A phenylalanine on one strand of the bacterial ribosome maturation factor RimM, with a tyrosine close by, marks the site that this nanobody is designed to cover. All structures and binding outcomes here come from computer prediction, and none has been measured.

Target: MADKSGQRLVVLGRISGLHGVQGWVKIFSHTDPREGIVKYTPWLIRRDGKWEGIKVVSGRRHGKTVVAKIEGVNDRNQAAELLECDIAVERSQLPPSSQDDYYWTDLENLSVQTVDGELLGRIDYLFETGSNDVMVVQGERQRLIPFIEPDVVKQVDLENGLMVVDWDPEF

Starting nanobody: QVQLVESGGGLVQAGGSLRLSCAASGITYSLDVMAWYRQDPGKQRALVARITIGGITHYDDSVKGRFTISRDNAKNTVHLQMNSLKPEDTAVYYCNAPDVENLLAYWGQGTQVTVSS

Backbone model:
């Protein structure tokens, strides 16, 4: 499966070793310059099939590698639990891409109605999943509507503040 | 069965601070987003702050710089540190989390925050 994190997560490196006895780790970084990976905090690491956030307290270039101090990781045994974990960040932490037709901020507060004209509410925000982005639509109740064009999202009218979806209002 | 349980509300004077907490139980995976909403008297619930599993935060403009949201992914807990409180922050605050696996949205029972002048 190409990148189970989907295109909203970007793998930037991997925890490749231990450094010292106080819990520092060595990082194999894909960024240029290599120490730039430290700027994209918090990191997401993959453990047991789930992405977990970790906070980088400090980091620097060390010879040909990067070393980092992770909050709450204070000895070699704790650091060893992180070995070989991929490091990813949310795409939103990186420079904008021209691949998306809409910025999420453009979609927030749009009025959402069904193809039959039933008002569902307004978009509070969007978030990433492993597959599709999901719109959180707040009306009489909170609905989770996948942002899938053209199957679900039929029209986006930014000028009139409207989105039309093919969605069962009972769902 | 999933429950969100809030705590930490109460009465505080303007300029004071409160820390709200919320714990999710009955779920074995980390929730993608955890959020705080509030309902002002006479108004609809409005998003105050949210935080992703990766720690990316967003705040309503009216609270930016005064409120800080944080979470513990392993425990599925979320907190809202509210500083420099104003009378207009008076509301019922609700913990919220969408669950895409079950296509459900979870809400806490709400906790009252009252800020006196």

Residues are numbered sequentially along each chain, without an antibody numbering scheme. Every mutation is in the nanobody, and each trial is compared with the parent sequence, the best design up to that point.

## Trial 1: Thr52Asn/Pro98Asp

Q: CDR2's Thr52 has no steady partner, while CDR3's Pro98 rests on target Phe127 and Leu144. What does Thr52Asn/Pro98Asp do?

A: Computed binding goes down. Asp98 hydrogen-bonds to target Tyr125 and Gln142, but the nanobody moves and its Tyr37 loses a hydrogen bond to Gln142. A charge may suit this hydrophobic spot poorly, though Asn52 could contribute.

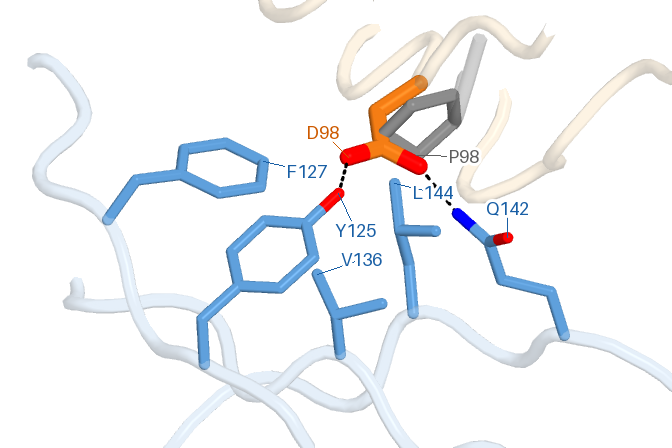
Pro98Asp near target Tyr125, Phe127, Gln142 and Leu144, with the old side chain gray, the new one orange and the target blue. Throughout, dashed lines are the polar contacts of just the one model drawn; the text goes by what most predictions agree on, which may be fewer bonds.

## Trial 2: His58Lys

Q: His58 in CDR2 makes no lasting contact. How does His58Lys fare?

A: It is a poorer predicted binder. The nanobody sits differently and the lysine finds no steady partner, so the contacts leave the loss unexplained.

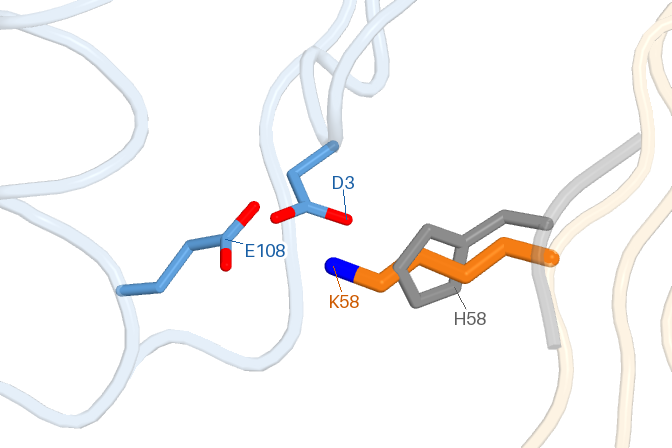
His58Lys with target Asp3 and Glu108.

## Trial 3: Ile53Leu/Asp99Tyr/Val100Tyr

Q: Ile53 in CDR2 has no partner. In CDR3, Asp99 grazes target Leu144, and Val100 lies against target Phe127, Thr129 and Val134. What follows from Ile53Leu/Asp99Tyr/Val100Tyr?

A: The modelled interaction gets much weaker, with no reliable placement of the nanobody. The tyrosines may crowd a spot that fits valine.

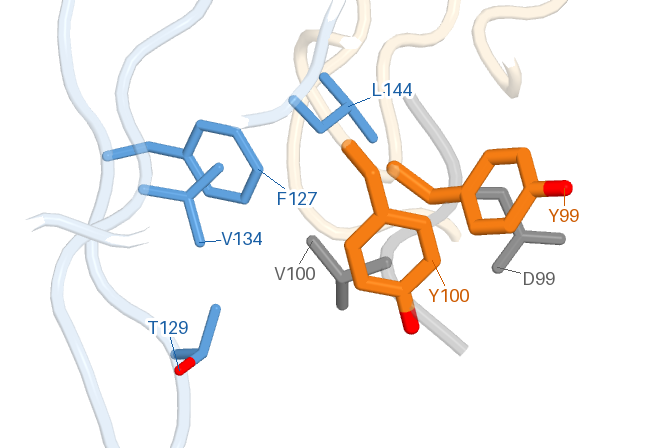
Asp99Tyr/Val100Tyr overlaid on the parent's pose, near target Phe127, Thr129, Val134 and Leu144.

## Trial 4: Ala105Pro

Q: Ala105 in CDR3 touches target Gln142. What is the effect of Ala105Pro?

A: It is predicted to be tolerated, without clear gain, so the parent sequence stays. Proline keeps that contact, while framework Tyr37 and Gln44 reach target Gln138 and Gly139, respectively.

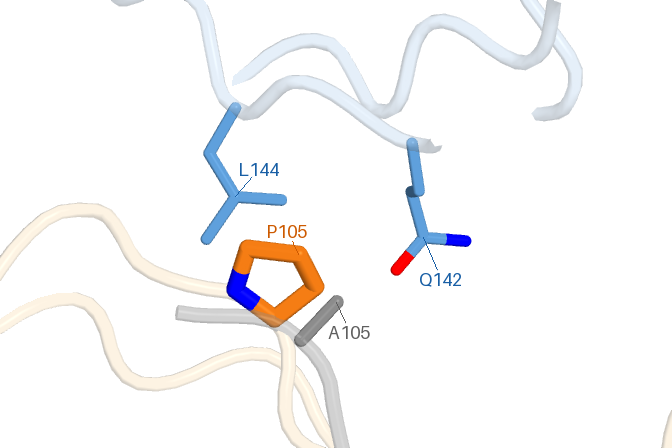
Ala105Pro beside target Gln142 and Leu144.

## Trial 5: Val33Met/Arg50Ser/Ile53Val

Q: CDR1's Val33 contacts target Tyr125 and Phe127, CDR2's Arg50 leans on that same tyrosine, and Ile53 is free. How does Val33Met/Arg50Ser/Ile53Val compare?

A: It is expected to be a far weaker binder, and its position is uncertain. Lengthening one side chain and shortening another may spoil the fit around the target's rings.

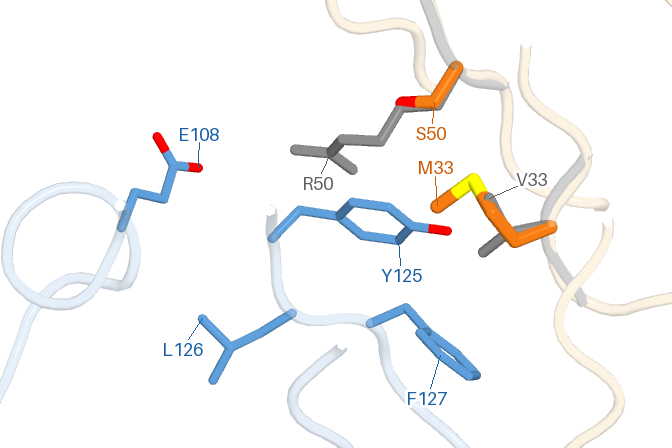
Val33Met/Arg50Ser overlaid on the parent's pose, near target Tyr125 and Phe127.

## Trial 6: Val33Phe/Gly54Trp

Q: Val33 meets target Tyr125 and Phe127, while CDR2's Gly54 has no partner. What happens with Val33Phe/Gly54Trp?

A: Computed binding drops sharply, and no dependable complex emerges. Either large ring could be too bulky for its place.

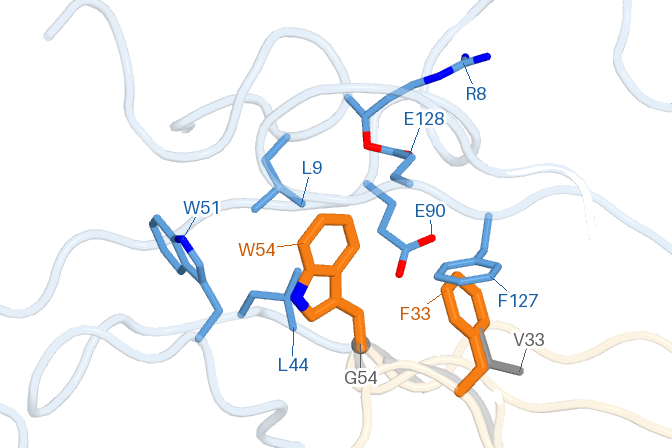
Val33Phe/Gly54Trp overlaid on the parent's pose, with target Trp51, Glu90 and Phe127.

## Trial 7: Val33Ile/Gly55Leu/Pro98Leu

Q: Val33 and Pro98 flank target Phe127, and CDR2's Gly55 makes no contact. What does Val33Ile/Gly55Leu/Pro98Leu do?

A: Predicted binding is about level, and the set is dropped. Ile33 keeps target Phe127 but loses Tyr125, Leu98 keeps proline's partners, and nanobody Leu103 reaches target Leu144 and Trp167. Modest aliphatic swaps seem to preserve the hydrophobic fit.

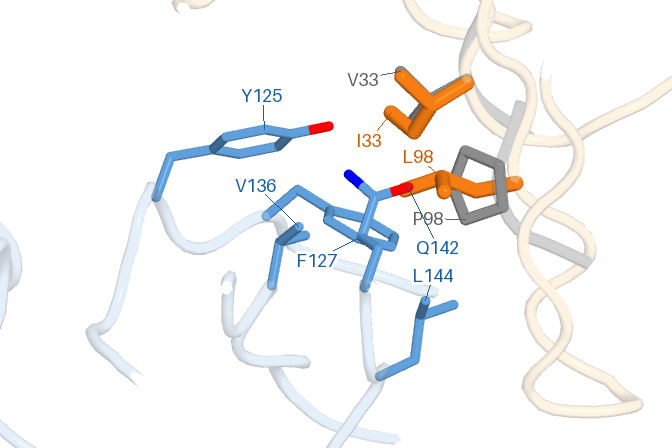
Val33Ile/Pro98Leu near target Tyr125, Phe127 and Leu144.

## Trial 8: Tyr29Gly/His58Lys/Ala105Pro

Q: CDR1's Tyr29 and CDR2's His58 lack partners, and Ala105 touches target Gln142. How does Tyr29Gly/His58Lys/Ala105Pro fare?

A: This is a better predicted binder and becomes the parent sequence. Lys58 now forms a salt bridge with target Glu108 and a hydrogen bond to the backbone of target Asp124. Gly29 brushes target Lys50, and the framework gains target Gln138, Gly139 and Glu140. Neither Lys58 nor Pro105 helps alone, so the gain may need Gly29 or the combination.

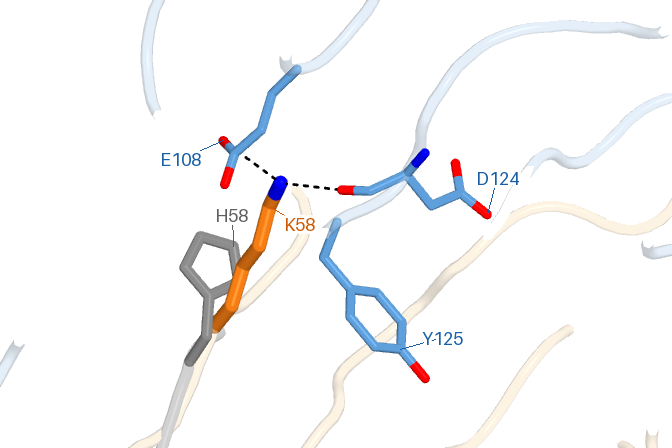
His58Lys with target Glu108, Asp124 and Tyr125.

## Trial 9: Ile56Ser/Leu104Glu

Q: CDR2's Ile56 now lies against target Glu90 and Gln93, and CDR3's Leu104 skims target Leu144. What comes of Ile56Ser/Leu104Glu?

A: The modelled interaction gets stronger, and both mutations are kept. Ser56 has no steady partner, and Glu104 still only skims the leucine. Polar side chains may suit these positions, but no new contact explains the gain.

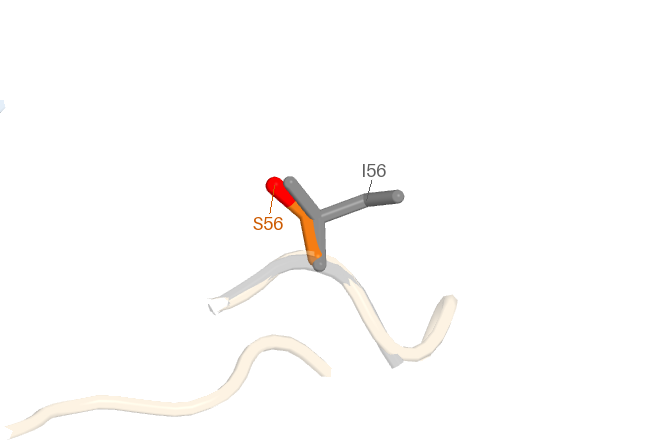
Ile56Ser, with no target residue near enough to draw.

## Trial 10: Lys58His/Glu104Gln/Pro105Ala

Q: Lys58 holds target Glu108 and Asp124, Glu104 grazes target Leu144, and Pro105 touches target Gln142. What does Lys58His/Glu104Gln/Pro105Ala do?

A: It is predicted to be very damaging. His58 makes neither of lysine's bonds, and framework contacts with target Asp124, Gln138 and Gly139 disappear. The lost salt bridge is a plausible cause.

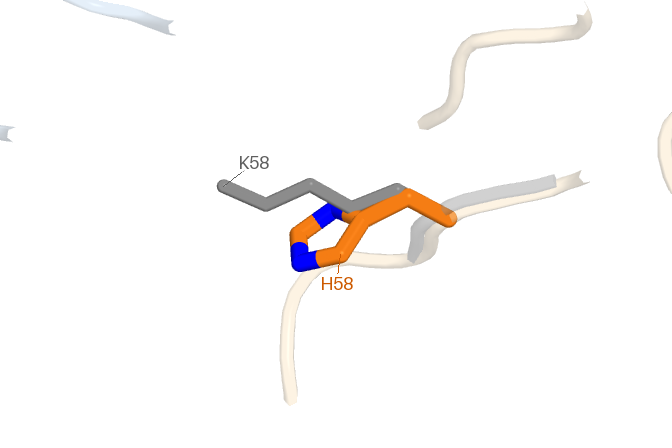
Lys58His, with no target residue within drawing range.

## Trial 11: Ala35Trp/Arg50Lys/Leu103Ile

Q: CDR1's Ala35 just reaches target Tyr125, Arg50 rests on it, and CDR3's Leu103 contacts target Leu144 and Trp167. How does Ala35Trp/Arg50Lys/Leu103Ile compare?

A: It is a much poorer predicted binder that cannot be placed reliably. Tryptophan may not fit in alanine's space, though the subtler swaps could matter too.

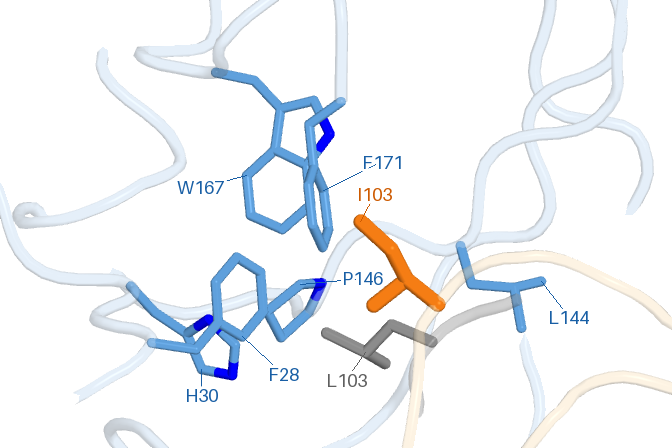
Leu103Ile overlaid on the parent's pose, near target Leu144, Pro146, Trp167 and Phe171.

## Trial 12: Ala35Tyr/Pro105Asn

Q: Ala35 sits at the edge of target Tyr125, and Pro105 against target Gln142. What follows from Ala35Tyr/Pro105Asn?

A: Computed binding falls steeply, again without a trustworthy complex. A ring at 35 may crowd the interface, or losing proline may loosen CDR3.

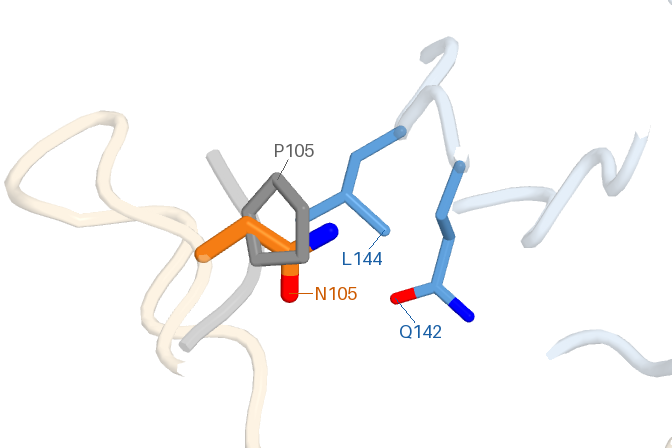
Pro105Asn overlaid on the parent's pose, beside target Gln142 and Leu144.

## Trial 13: Val33Ile/Lys58Ala/Leu103Ser

Q: Val33 touches the target's Tyr125 and Phe127, Lys58 its Glu108 and Asp124, and Leu103 its Leu144 and Trp167. What about Val33Ile/Lys58Ala/Leu103Ser?

A: The modelled interaction gets far weaker. Ile33 keeps both rings, but Ala58 and Ser103 lose their partners, and nanobody Asp32 leaves target Phe127. The shortened side chains are the likelier cause.

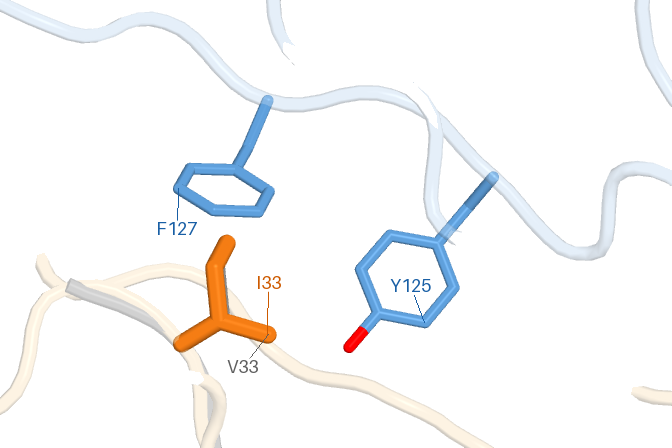
Val33Ile against target Tyr125 and Phe127.

## Trial 14: Lys58His/Pro105Ala

Q: Lys58 pairs with target Glu108, and Pro105 meets target Gln142. What does Lys58His/Pro105Ala do with Glu104 left in place?

A: The variant is expected to be a much weaker binder, so these reversions suffice without Glu104Gln. Ala105 keeps its contact while His58 has none, again pointing toward the lysine without isolating it.

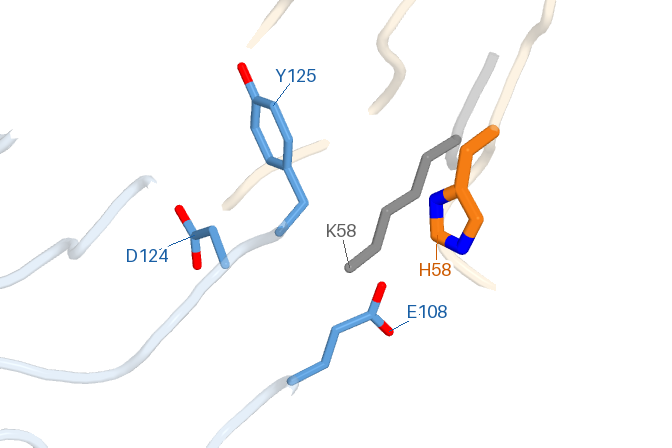
Lys58His with target Glu108, Asp124 and Tyr125.

## Trial 15: Leu31Pro

Q: Leu31 in CDR1 has no steady partner. How does Leu31Pro fare?

A: It is predicted to be advantageous and joins the parent sequence. Pro31 also stays off the target, but in CDR3, Leu103 gains target Pro146 while Pro98 leaves target Leu144. Proline may help indirectly by stiffening CDR1.

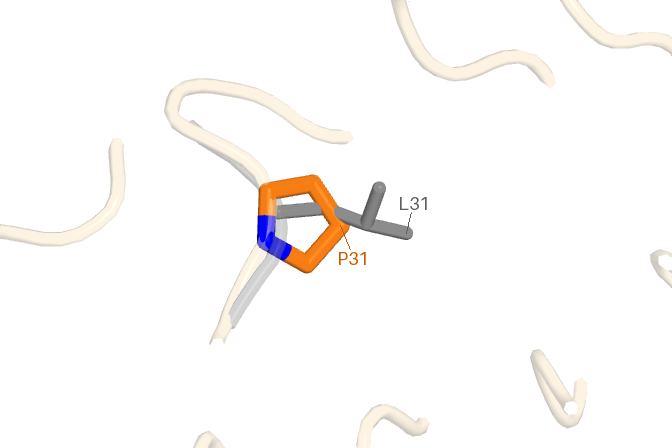
Leu31Pro, with no target residue close enough to show.

## Trial 16: Val33Gly/Leu103Ile

Q: Val33 covers target Tyr125 and Phe127, and Leu103 nestles among target Leu144, Pro146, Trp167 and Phe171. What happens with Val33Gly/Leu103Ile?

A: Computed binding goes down heavily. Gly33 only brushes the phenylalanine, Ile103 moves to target Phe28 and His30, and framework Gln44 loses its contacts. Either disturbed hydrophobic patch could be responsible.

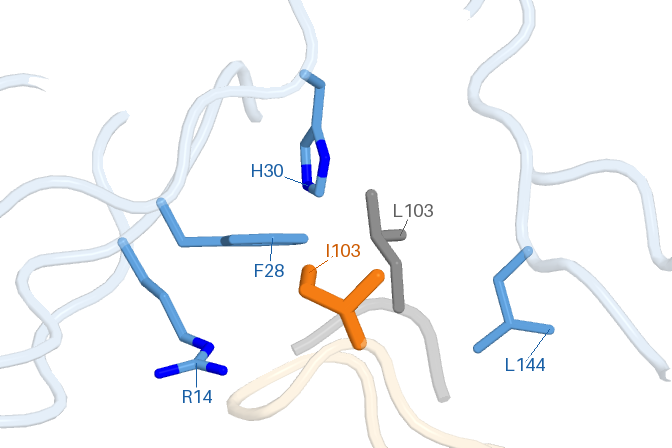
Leu103Ile with target Phe28, His30 and Leu144.

## Trial 17: Arg50Gln

Q: Arg50 lies against target Tyr125. What is the effect of Arg50Gln?

A: It is a far poorer predicted binder, although glutamine still touches the tyrosine. Arginine's flat, charged end may suit the ring particularly well, which also fits the losses in variants carrying serine or lysine here.

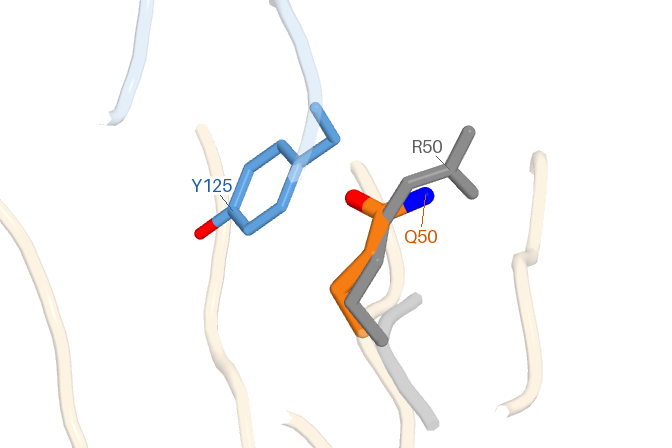
Arg50Gln beside target Tyr125.

## What the target wants

The best design, from trial 15, carries Tyr29Gly/Leu31Pro/Ile56Ser/His58Lys/Leu104Glu/Ala105Pro. It is a far better predicted binder than the start, with a confidently modelled interface.

Final nanobody: QVQLVESGGGLVQAGGSLRLSCAASGITGSPDVMAWYRQDPGKQRALVARITIGGSTKYDDSVKGRFTISRDNAKNTVHLQMNSLKPEDTAVYYCNAPDVENLEPYWGQGTQVTVSS

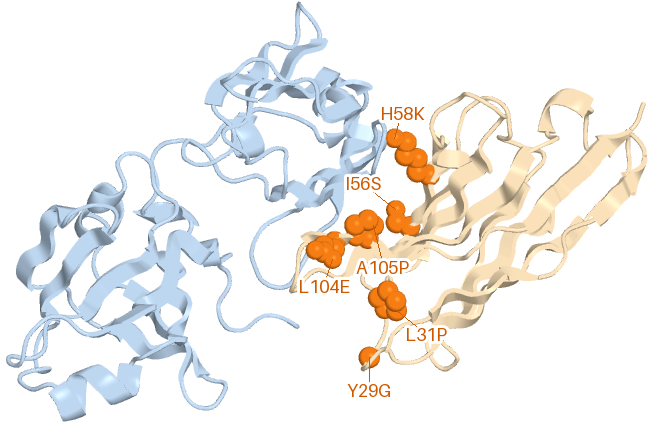
The final complex, with the target pale blue, the nanobody pale orange and the mutated side chains as orange spheres.

The predictions favor compact hydrophobic side chains at nanobody positions 33, 98 and 100 around target Phe127, arginine at 50 against target Tyr125, and leucine at 103 in the patch around target Trp167. They favor Lys58 pairing with target Glu108 when Gly29 and Pro105 accompany it. Nanobody Tyr37 hydrogen-bonds to target Asp124 and Gln142, and nanobody Asn96 to Gln142, though neither is varied. Away from the main contacts, Pro31 and the polar pair Ser56 and Glu104 are preferred.

The predictions argue most directly against replacing Arg50. On the evidence of combined mutations, they also discourage large rings at 33, 35, 99 and 100, glycine at 33, and giving up Lys58 or Leu103.